# Designing a nanobody against a DUF3194 protein

The target is a DUF3194 domain-containing protein from unclassified Candidatus Bathyarchaeota, and the binder is a nanobody.

Target sequence: MGRPSVPVSSMTYEAIEELCERAEEAARRYILARVPRRSITDLTITVDAEETEDGDLNVNVDVEVKLSPTMRNFDVEGLVNEAVEASFKAVEDYLGKT

Starting nanobody: QVQLVESGGGLVQAGGSLRLSCAASRRTSSFKEAAWFRQAPGKEREFVAKITWSGGSTTYGDSVKGRFTISRDNAEYLVYLQMDSLKPEDTAVYYCAAGEYFTIGVSASGYPYWGQGTQVTVSS

Predicted complex (target, then binder):
Amino acid sequence: MGRPSVPVSSMTYEAIEELCERAEEAARRYILARVPRRSITDLTITVDAEETEDGDLNVNVDVEVKLSPTMRNFDVEGLVNEAVEASFKAVEDYLGKT
Amino acid sequence: QVQLVESGGGLVQAGGSLRLSCAASRRTSSFKEAAWFRQAPGKEREFVAKITWSGGSTTYGDSVKGRFTISRDNAEYLVYLQMDSLKPEDTAVYYCAAGEYFTIGVSASGYPYWGQGTQVTVSS
Repeated sequence: MGRPSVPVSSMTYEAIEELCERAEEAARRYILARVPRRSITDLTITVDAEETEDGDLNVNVDVEVKLSPTMRNFDVEGLVNEAVEASFKAVEDYLGKT
Repeated sequence: QVQLVESGGGLVQAGGSLRLSCAASRRTSSFKEAAWFRQAPGKEREFVAKITWSGGSTTYGDSVKGRFTISRDNAEYLVYLQMDSLKPEDTAVYYCAAGEYFTIGVSASGYPYWGQGTQVTVSS
């Protein structure tokens, strides 16, 4: 009694793919809502997900943003961290709705 | 190489409070999550709480929800576990862990970095 409950111990390939797509979209939307698109010189979002042997799901989200020189004082690290959090929130929401 | 060091453990009466701290030996931007686990004698390691490194999301084990609070200090590389309304069954060695992934689940296997633990003893 009291053993942890794991909601995703055997996800389908399609479900994992959709989860990663939703995480990527969430990070992208977060960034585009907060900086002008024309100021973005590079935006790379990589999402990977993998089930562990214990039935957990590990999600890696990497976001790289480069902005034009006119925004050199902008807190890019903060933007990236918040976008990564938005992507993880989307993962949690997806798993809570399915 | 990064090491985690816990502090703040001790002996406390039931109903009391303790605050645990976990410090990383050096700065790293690769951590995505920090967590607390605990292990009582003769029992398996139990998930207590986890927090995303930026502080935006927290998750708690059912046995501690409402009594424990995990937090981070934005200016320091510190993670805290505030433990209120302590019970004898909270007696355990508490371990800080950190990982480079967001993990859905409560398994310890997702965390490559661990502290050596701090003892918490709750007397009746």

The target's site pairs a strand, running from Asp56 to Asp62 beside an acidic loop, with a helix spanning Asn81 to Leu95. Nanobody residues are numbered sequentially along the chain. All structures and binding effects here are computational inferences, not observations. Each trial mutates the template, meaning the best design so far.

## S57T and S107T

What happens when two serines become threonines? Predicted affinity is lower. In the template, CDR2's Ser57 hydrogen-bonds to target Glu92, and CDR3's Ser107 to target Asp54 and Asp56. Threonine keeps the hydroxyl but adds a methyl that may crowd either site, though the variant's placement is too uncertain to tell.

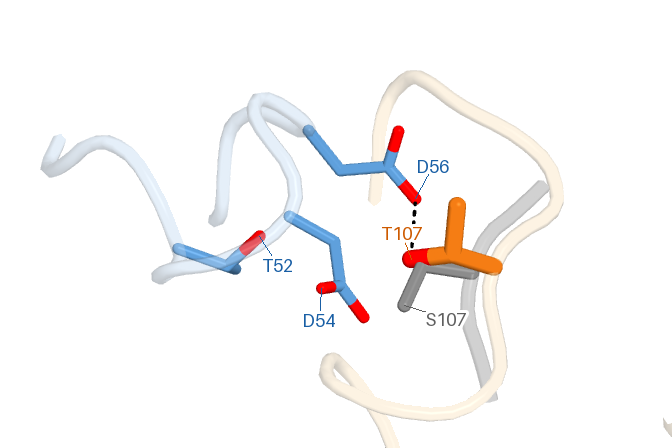
S107T near target Thr52, Asp54 and Asp56, with the old side chain gray, the new orange and target residues blue. The close-ups each come from a single predicted structure, whose polar contacts are dashed; the discussion ignores those that don't recur across predictions.

## G56Y and S57Y

Does CDR2 benefit from two tyrosines? The pair is computed to be unfavorable. Binder Gly56 only grazes target Glu85, while Ser57 bonds to target Glu92. No reliable complex emerges, perhaps because two rings overfill this turn.

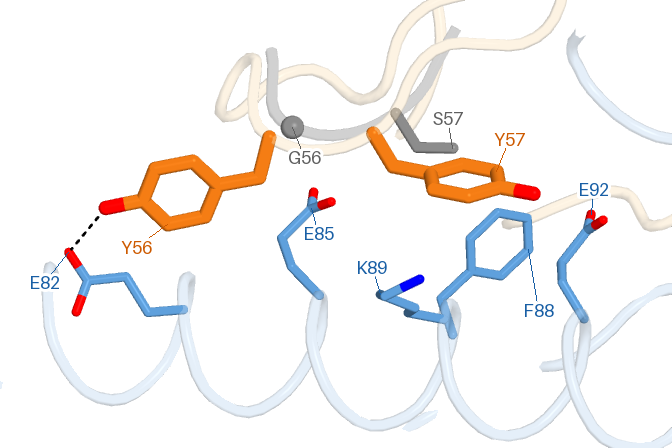
G56Y and S57Y near target Glu85, Phe88, Lys89 and Glu92.

## F102W and T103Y

What about larger aromatics in CDR3? Predicted affinity falls. Binder Phe102 pairs its backbone with target Val59 and rests against Val61, Val84 and Phe88, while binder Thr103 hydrogen-bonds to target Asn58. Added bulk might disturb this pairing, but the new contacts are uncertain.

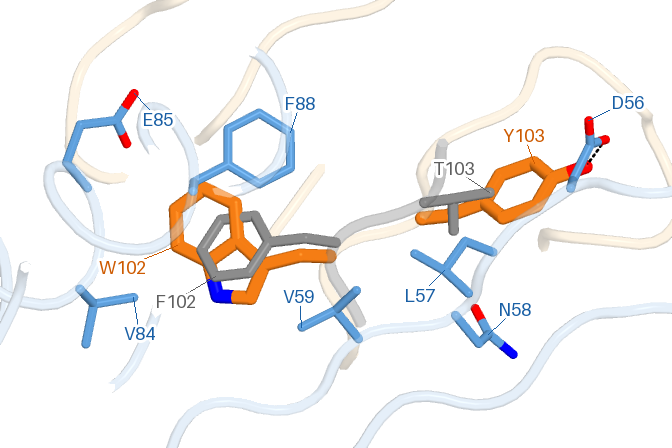
F102W and T103Y near target Asn58, Val59, Val84 and Phe88.

## K32R and S107G

How do an arginine in CDR1 and a glycine in CDR3 fare? Predicted affinity is higher, and both mutations enter the template. Where binder Lys32 only skims the surface, arginine hydrogen-bonds to target Val61's backbone and lies against Val84 and Phe88.

Binder Gly107 gives up serine's bond to target Asp54 but keeps the backbone bond to Asp56. Binder Ala108 and Ser109 gain backbone bonds to Asp54, suggesting that the loop settles more closely. Either mutation could account for the gain.

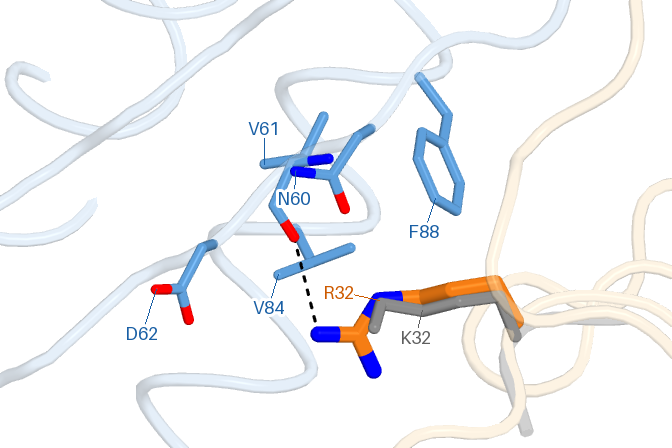
K32R near target Val61, Val84 and Phe88.

## T103V and I104L

What do two conservative CDR3 swaps do? Predicted affinity is about the same, so the template stays. Binder Val103 lacks the hydroxyl that bonded to target Asn58. Leu104 keeps isoleucine's backbone pairing with target Leu57 and trades contact with Val8 for Val59 and Phe88. Losses and gains may cancel.

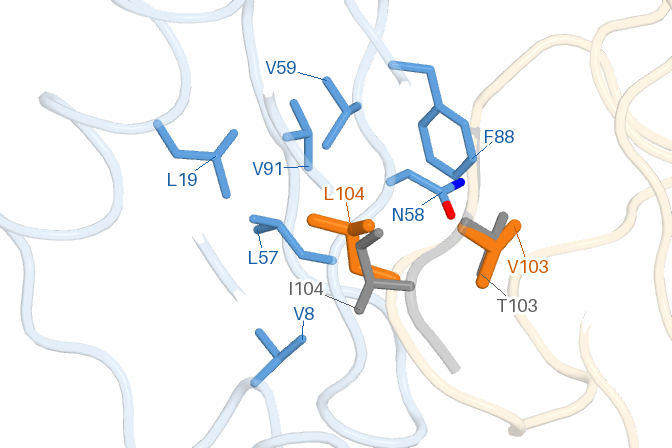
T103V and I104L near target Leu57, Asn58, Val59 and Phe88.

## Y101P and G105H

How does CDR3 respond to proline and histidine? The combination is computed to be strongly unfavorable, with no dependable binding geometry. Binder Tyr101 lies across target Asn58, Val59 and Asn60, and Gly105 brushes target Ser5 and Asp56. Proline removes that ring and constrains the backbone, while histidine may lack room.

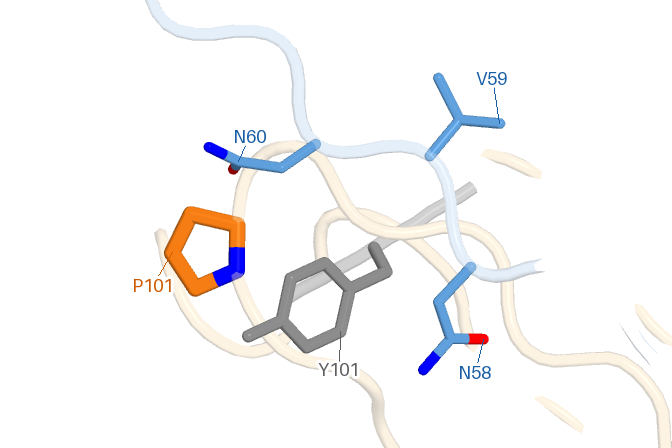
Y101P, laid onto the template's pose, near target Asn58, Val59 and Asn60.

## S54R and F102W

Do arginine in CDR2 and tryptophan in CDR3 help? Predicted affinity is lower. Arg54 adds a hydrogen bond to target Asn81, which serine already touched. Trp102 keeps phenylalanine's contacts and adds packing against target Val59, while binder Arg32 loses target Val84. These contacts do not clearly explain the decline.

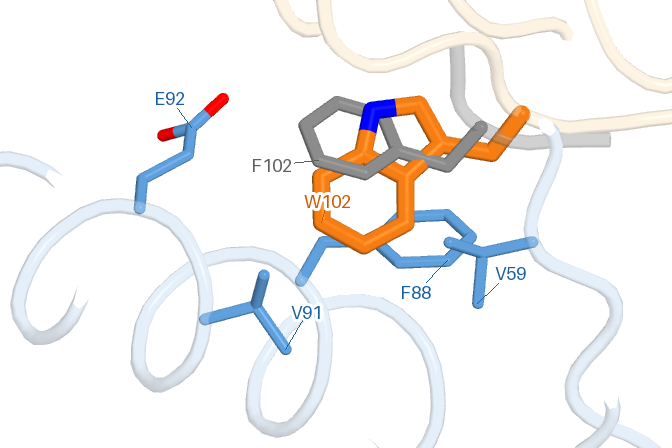
F102W near target Val59, Phe88, Val91 and Glu92.

## R32W and G105Y

What follows from aromatics in CDR1 and CDR3? Predicted affinity is much lower, and the complex cannot be modelled reliably. Tryptophan may be unable to reproduce binder Arg32's bond to target Val61, and tyrosine may crowd the spot where Gly105 passes target Asp56.

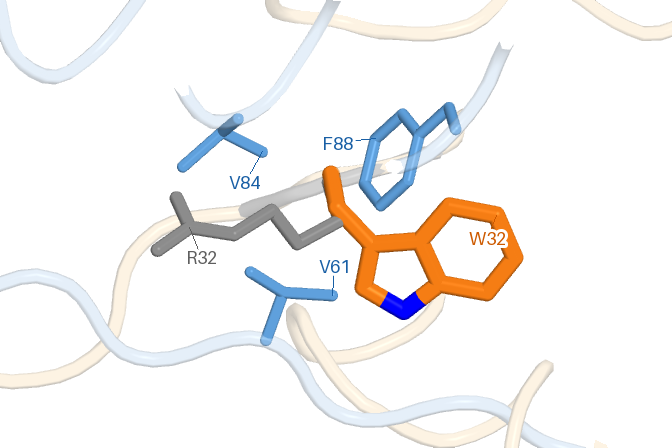
R32W, laid onto the template's pose, near target Val61, Val84 and Phe88.

## Y101T and G105H

What if threonine accompanies histidine in CDR3? This is computed to be strongly unfavorable, and its placement is doubtful. Threonine probably covers less of target Asn58 to Asn60 than binder Tyr101 does. As in the proline variant, His105 is present too, so the effects cannot be separated.

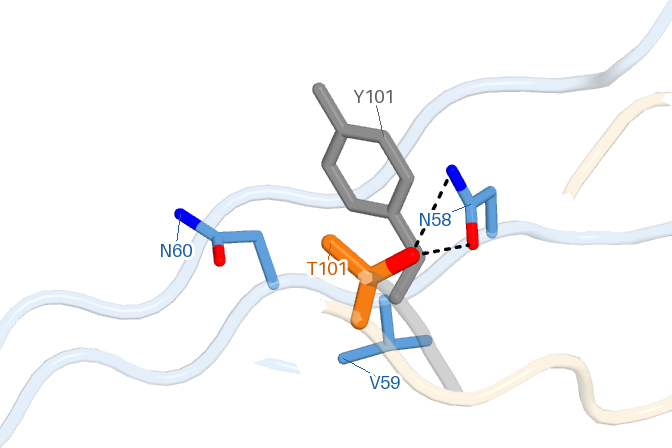
Y101T near target Asn58, Val59 and Asn60.

## G105T and S109T

How do two CDR3 threonines perform? Predicted affinity drops sharply, leaving no trustworthy arrangement. Binder Ser109 hydrogen-bonds to target Thr52, Glu53 and Asp54, a network that a methyl could upset. Every variant replacing binder Gly105 also fares poorly, hinting that glycine's small size or flexibility matters.

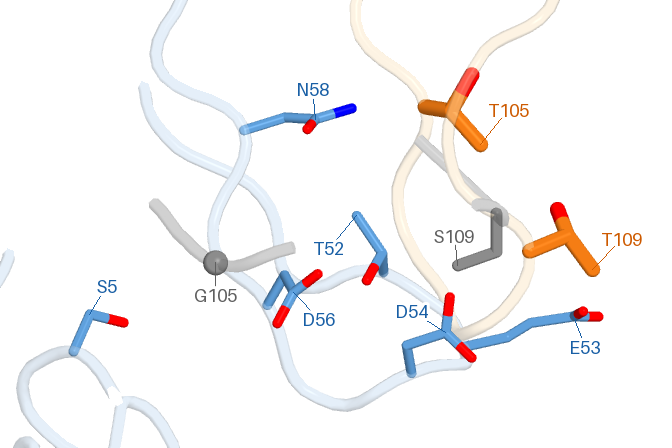
G105T and S109T, laid onto the template's pose, near target Ser5, Thr52, Asp54 and Asp56.

## F102H and G107L

What comes of histidine and leucine in CDR3? Predicted affinity is far lower, and the new contacts are unresolved. Histidine is more polar than binder Phe102, which meets target Phe88 and Val91 in this template. Leucine may obstruct binder Gly107's backbone approach to target Asp56.

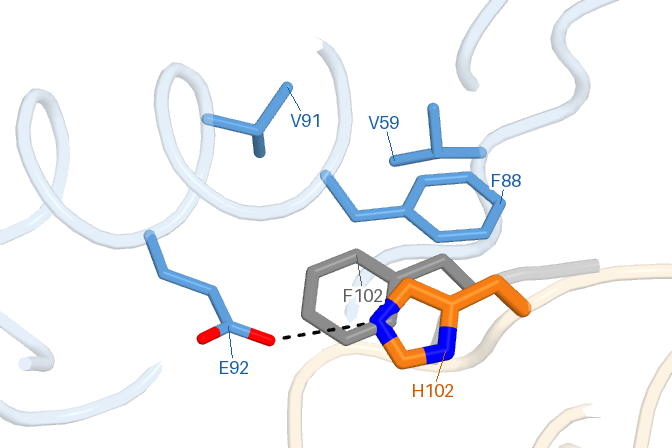
F102H near target Val59, Phe88, Val91 and Glu92.

## E100R and I104F

What do a charge reversal and a phenylalanine bring to CDR3? Predicted affinity is much higher, and both mutations are carried forward. Phe104 keeps the backbone pairing with target Leu57. It gives up isoleucine's packing on Val8 and Leu57 but reaches Val59, Phe88 and Glu92 alongside Val91 and Leu95, plausibly filling the groove between strand and helix better.

Binder Arg100, like glutamate before it, hardly meets target Asn60, though its positive charge may suit this acidic target.

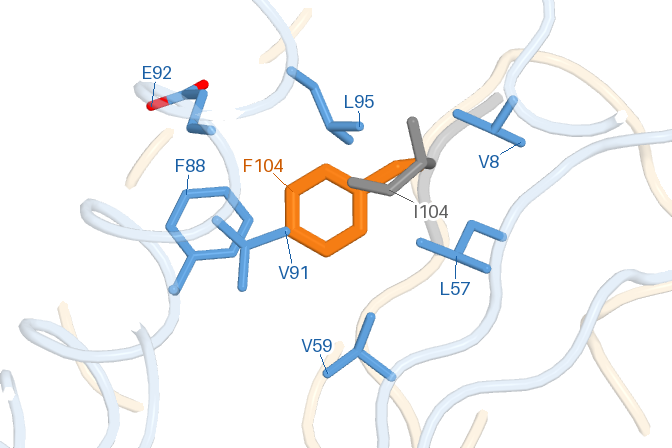
I104F near target Leu57, Val59, Phe88, Val91 and Leu95.

## S57A and F102G

What is the effect of trimming side chains in CDR2 and CDR3? It is computed to be strongly unfavorable. Binder Ser57 now bonds to target Glu85 and Lys89, whereas alanine makes no lasting contact. Gly102 still pairs with target Val59 but loses phenylalanine's packing on Val61, Val84 and Phe88. Backbone pairing seems unable to make up for these losses.

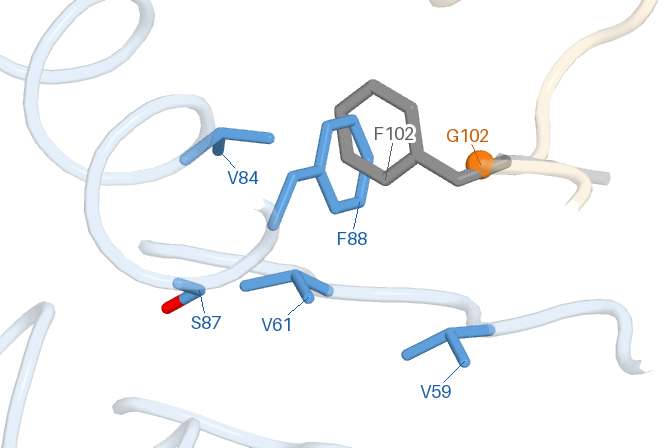
F102G near target Val59, Val61, Val84 and Phe88.

## F104Y and G110D

How does CDR3 take an added hydroxyl and an acid? Predicted affinity is much lower. Tyr104 keeps phenylalanine's contacts and adds a bond to target Phe88's backbone. Asp110, replacing a barely engaged glycine, bonds to target Thr52 but sits near the negative Asp54 and Asp56. Repulsion, crowding or the cost of burying a hydroxyl could outweigh the new bonds.

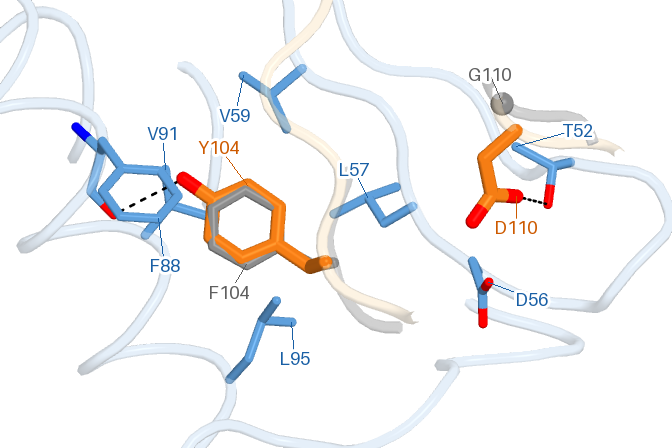
F104Y and G110D near target Thr52, Asp56, Phe88 and Val91.

## R100L and G110L

And two leucines in CDR3? They are computed to be strongly unfavorable. Leu100 stays peripheral but removes a positive charge. Leu110 presses against target Asp56, while binder Thr103 loses target Asp56 and Asn58, and binder Ala108 loses its bond to target Asp54. Since both replacements of Gly110 accompany large declines, bulk there may displace the loop.

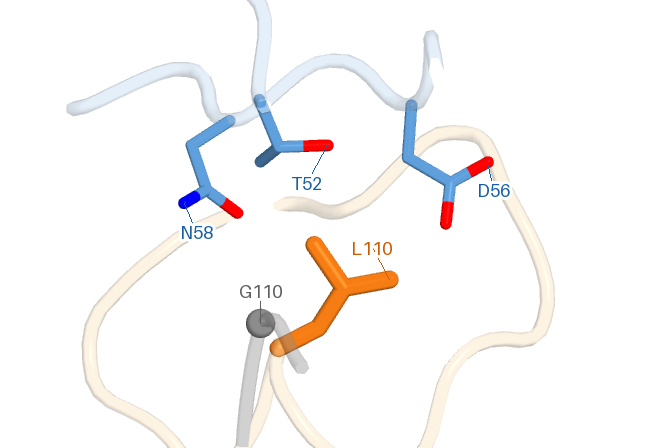
G110L near target Thr52, Asp56 and Asn58.

## R32K and F104I

What if these two positions regain their starting residues? Predicted affinity falls steeply. Lys32 forms a salt bridge with target Asp62 but loses arginine's contacts with Val61 and Val84. Ile104 no longer reaches target Val59, Phe88 or Glu92. Binder Arg100 and Gly107 remain, so they apparently cannot sustain the gains by themselves.

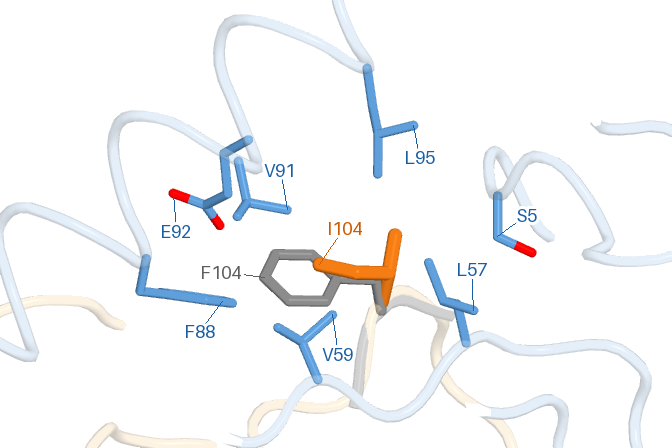
F104I near target Leu57, Val59, Phe88, Val91 and Leu95.

## S57A and F102M

How does alanine in CDR2 combine with methionine in CDR3? Predicted affinity is far lower. Ala57 lacks serine's bonds to target Glu85 and Lys89. Met102 keeps the backbone pairing and touches target Phe88 but misses Val61 and Val84, so a flexible chain may fill this space less well than phenylalanine.

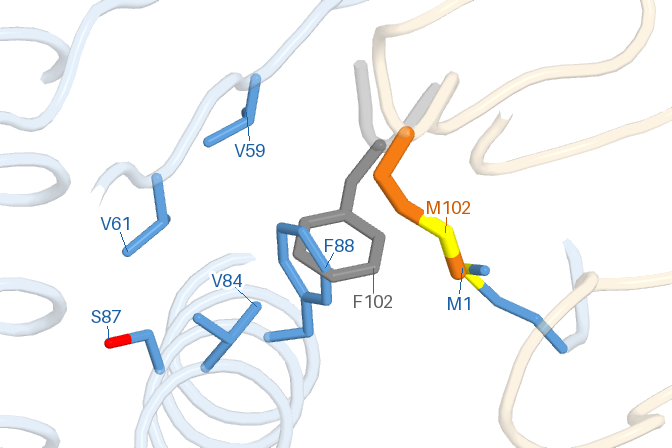
F102M near target Val59, Val61, Val84 and Phe88.

## What this target wants from a binder

The best design carries K32R, E100R, I104F and S107G, and its predicted affinity is much higher than the starting nanobody's.

Final nanobody: QVQLVESGGGLVQAGGSLRLSCAASRRTSSFREAAWFRQAPGKEREFVAKITWSGGSTTYGDSVKGRFTISRDNAEYLVYLQMDSLKPEDTAVYYCAAGRYFTFGVGASGYPYWGQGTQVTVSS

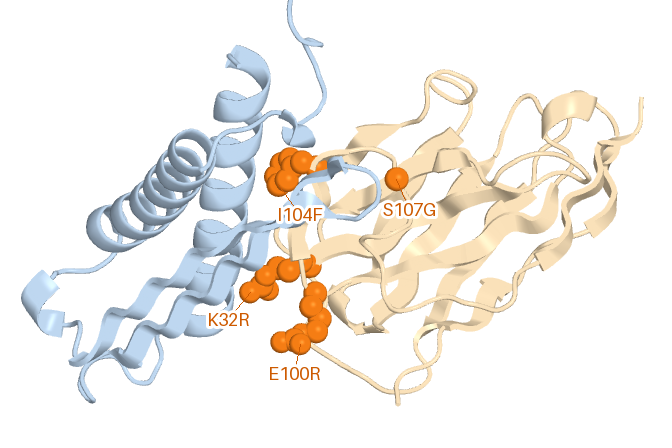
The final complex, with the target pale blue, the binder pale orange and side chains that differ from the start as orange spheres.

The predictions favor a CDR3 that pairs its backbone with target Leu57 and Val59 and sets Phe102 and Phe104 into the hydrophobic groove around target Phe88. Binder Tyr101 covers the strand, and Arg32 reaches target Val61's backbone. Small hydroxyl side chains suit the polar edges: binder Thr52, Ser54 and Ser57 at target Glu85, and binder Ser109 at target Asp54. Arg100 may add charge complementarity.

The predictions disfavor side chains at binder Gly105 and Gly110, bulk at Gly107, an acid beside the target's aspartates, and any tested replacement for Phe102. Because all mutations came in pairs, each single-position preference remains an inference.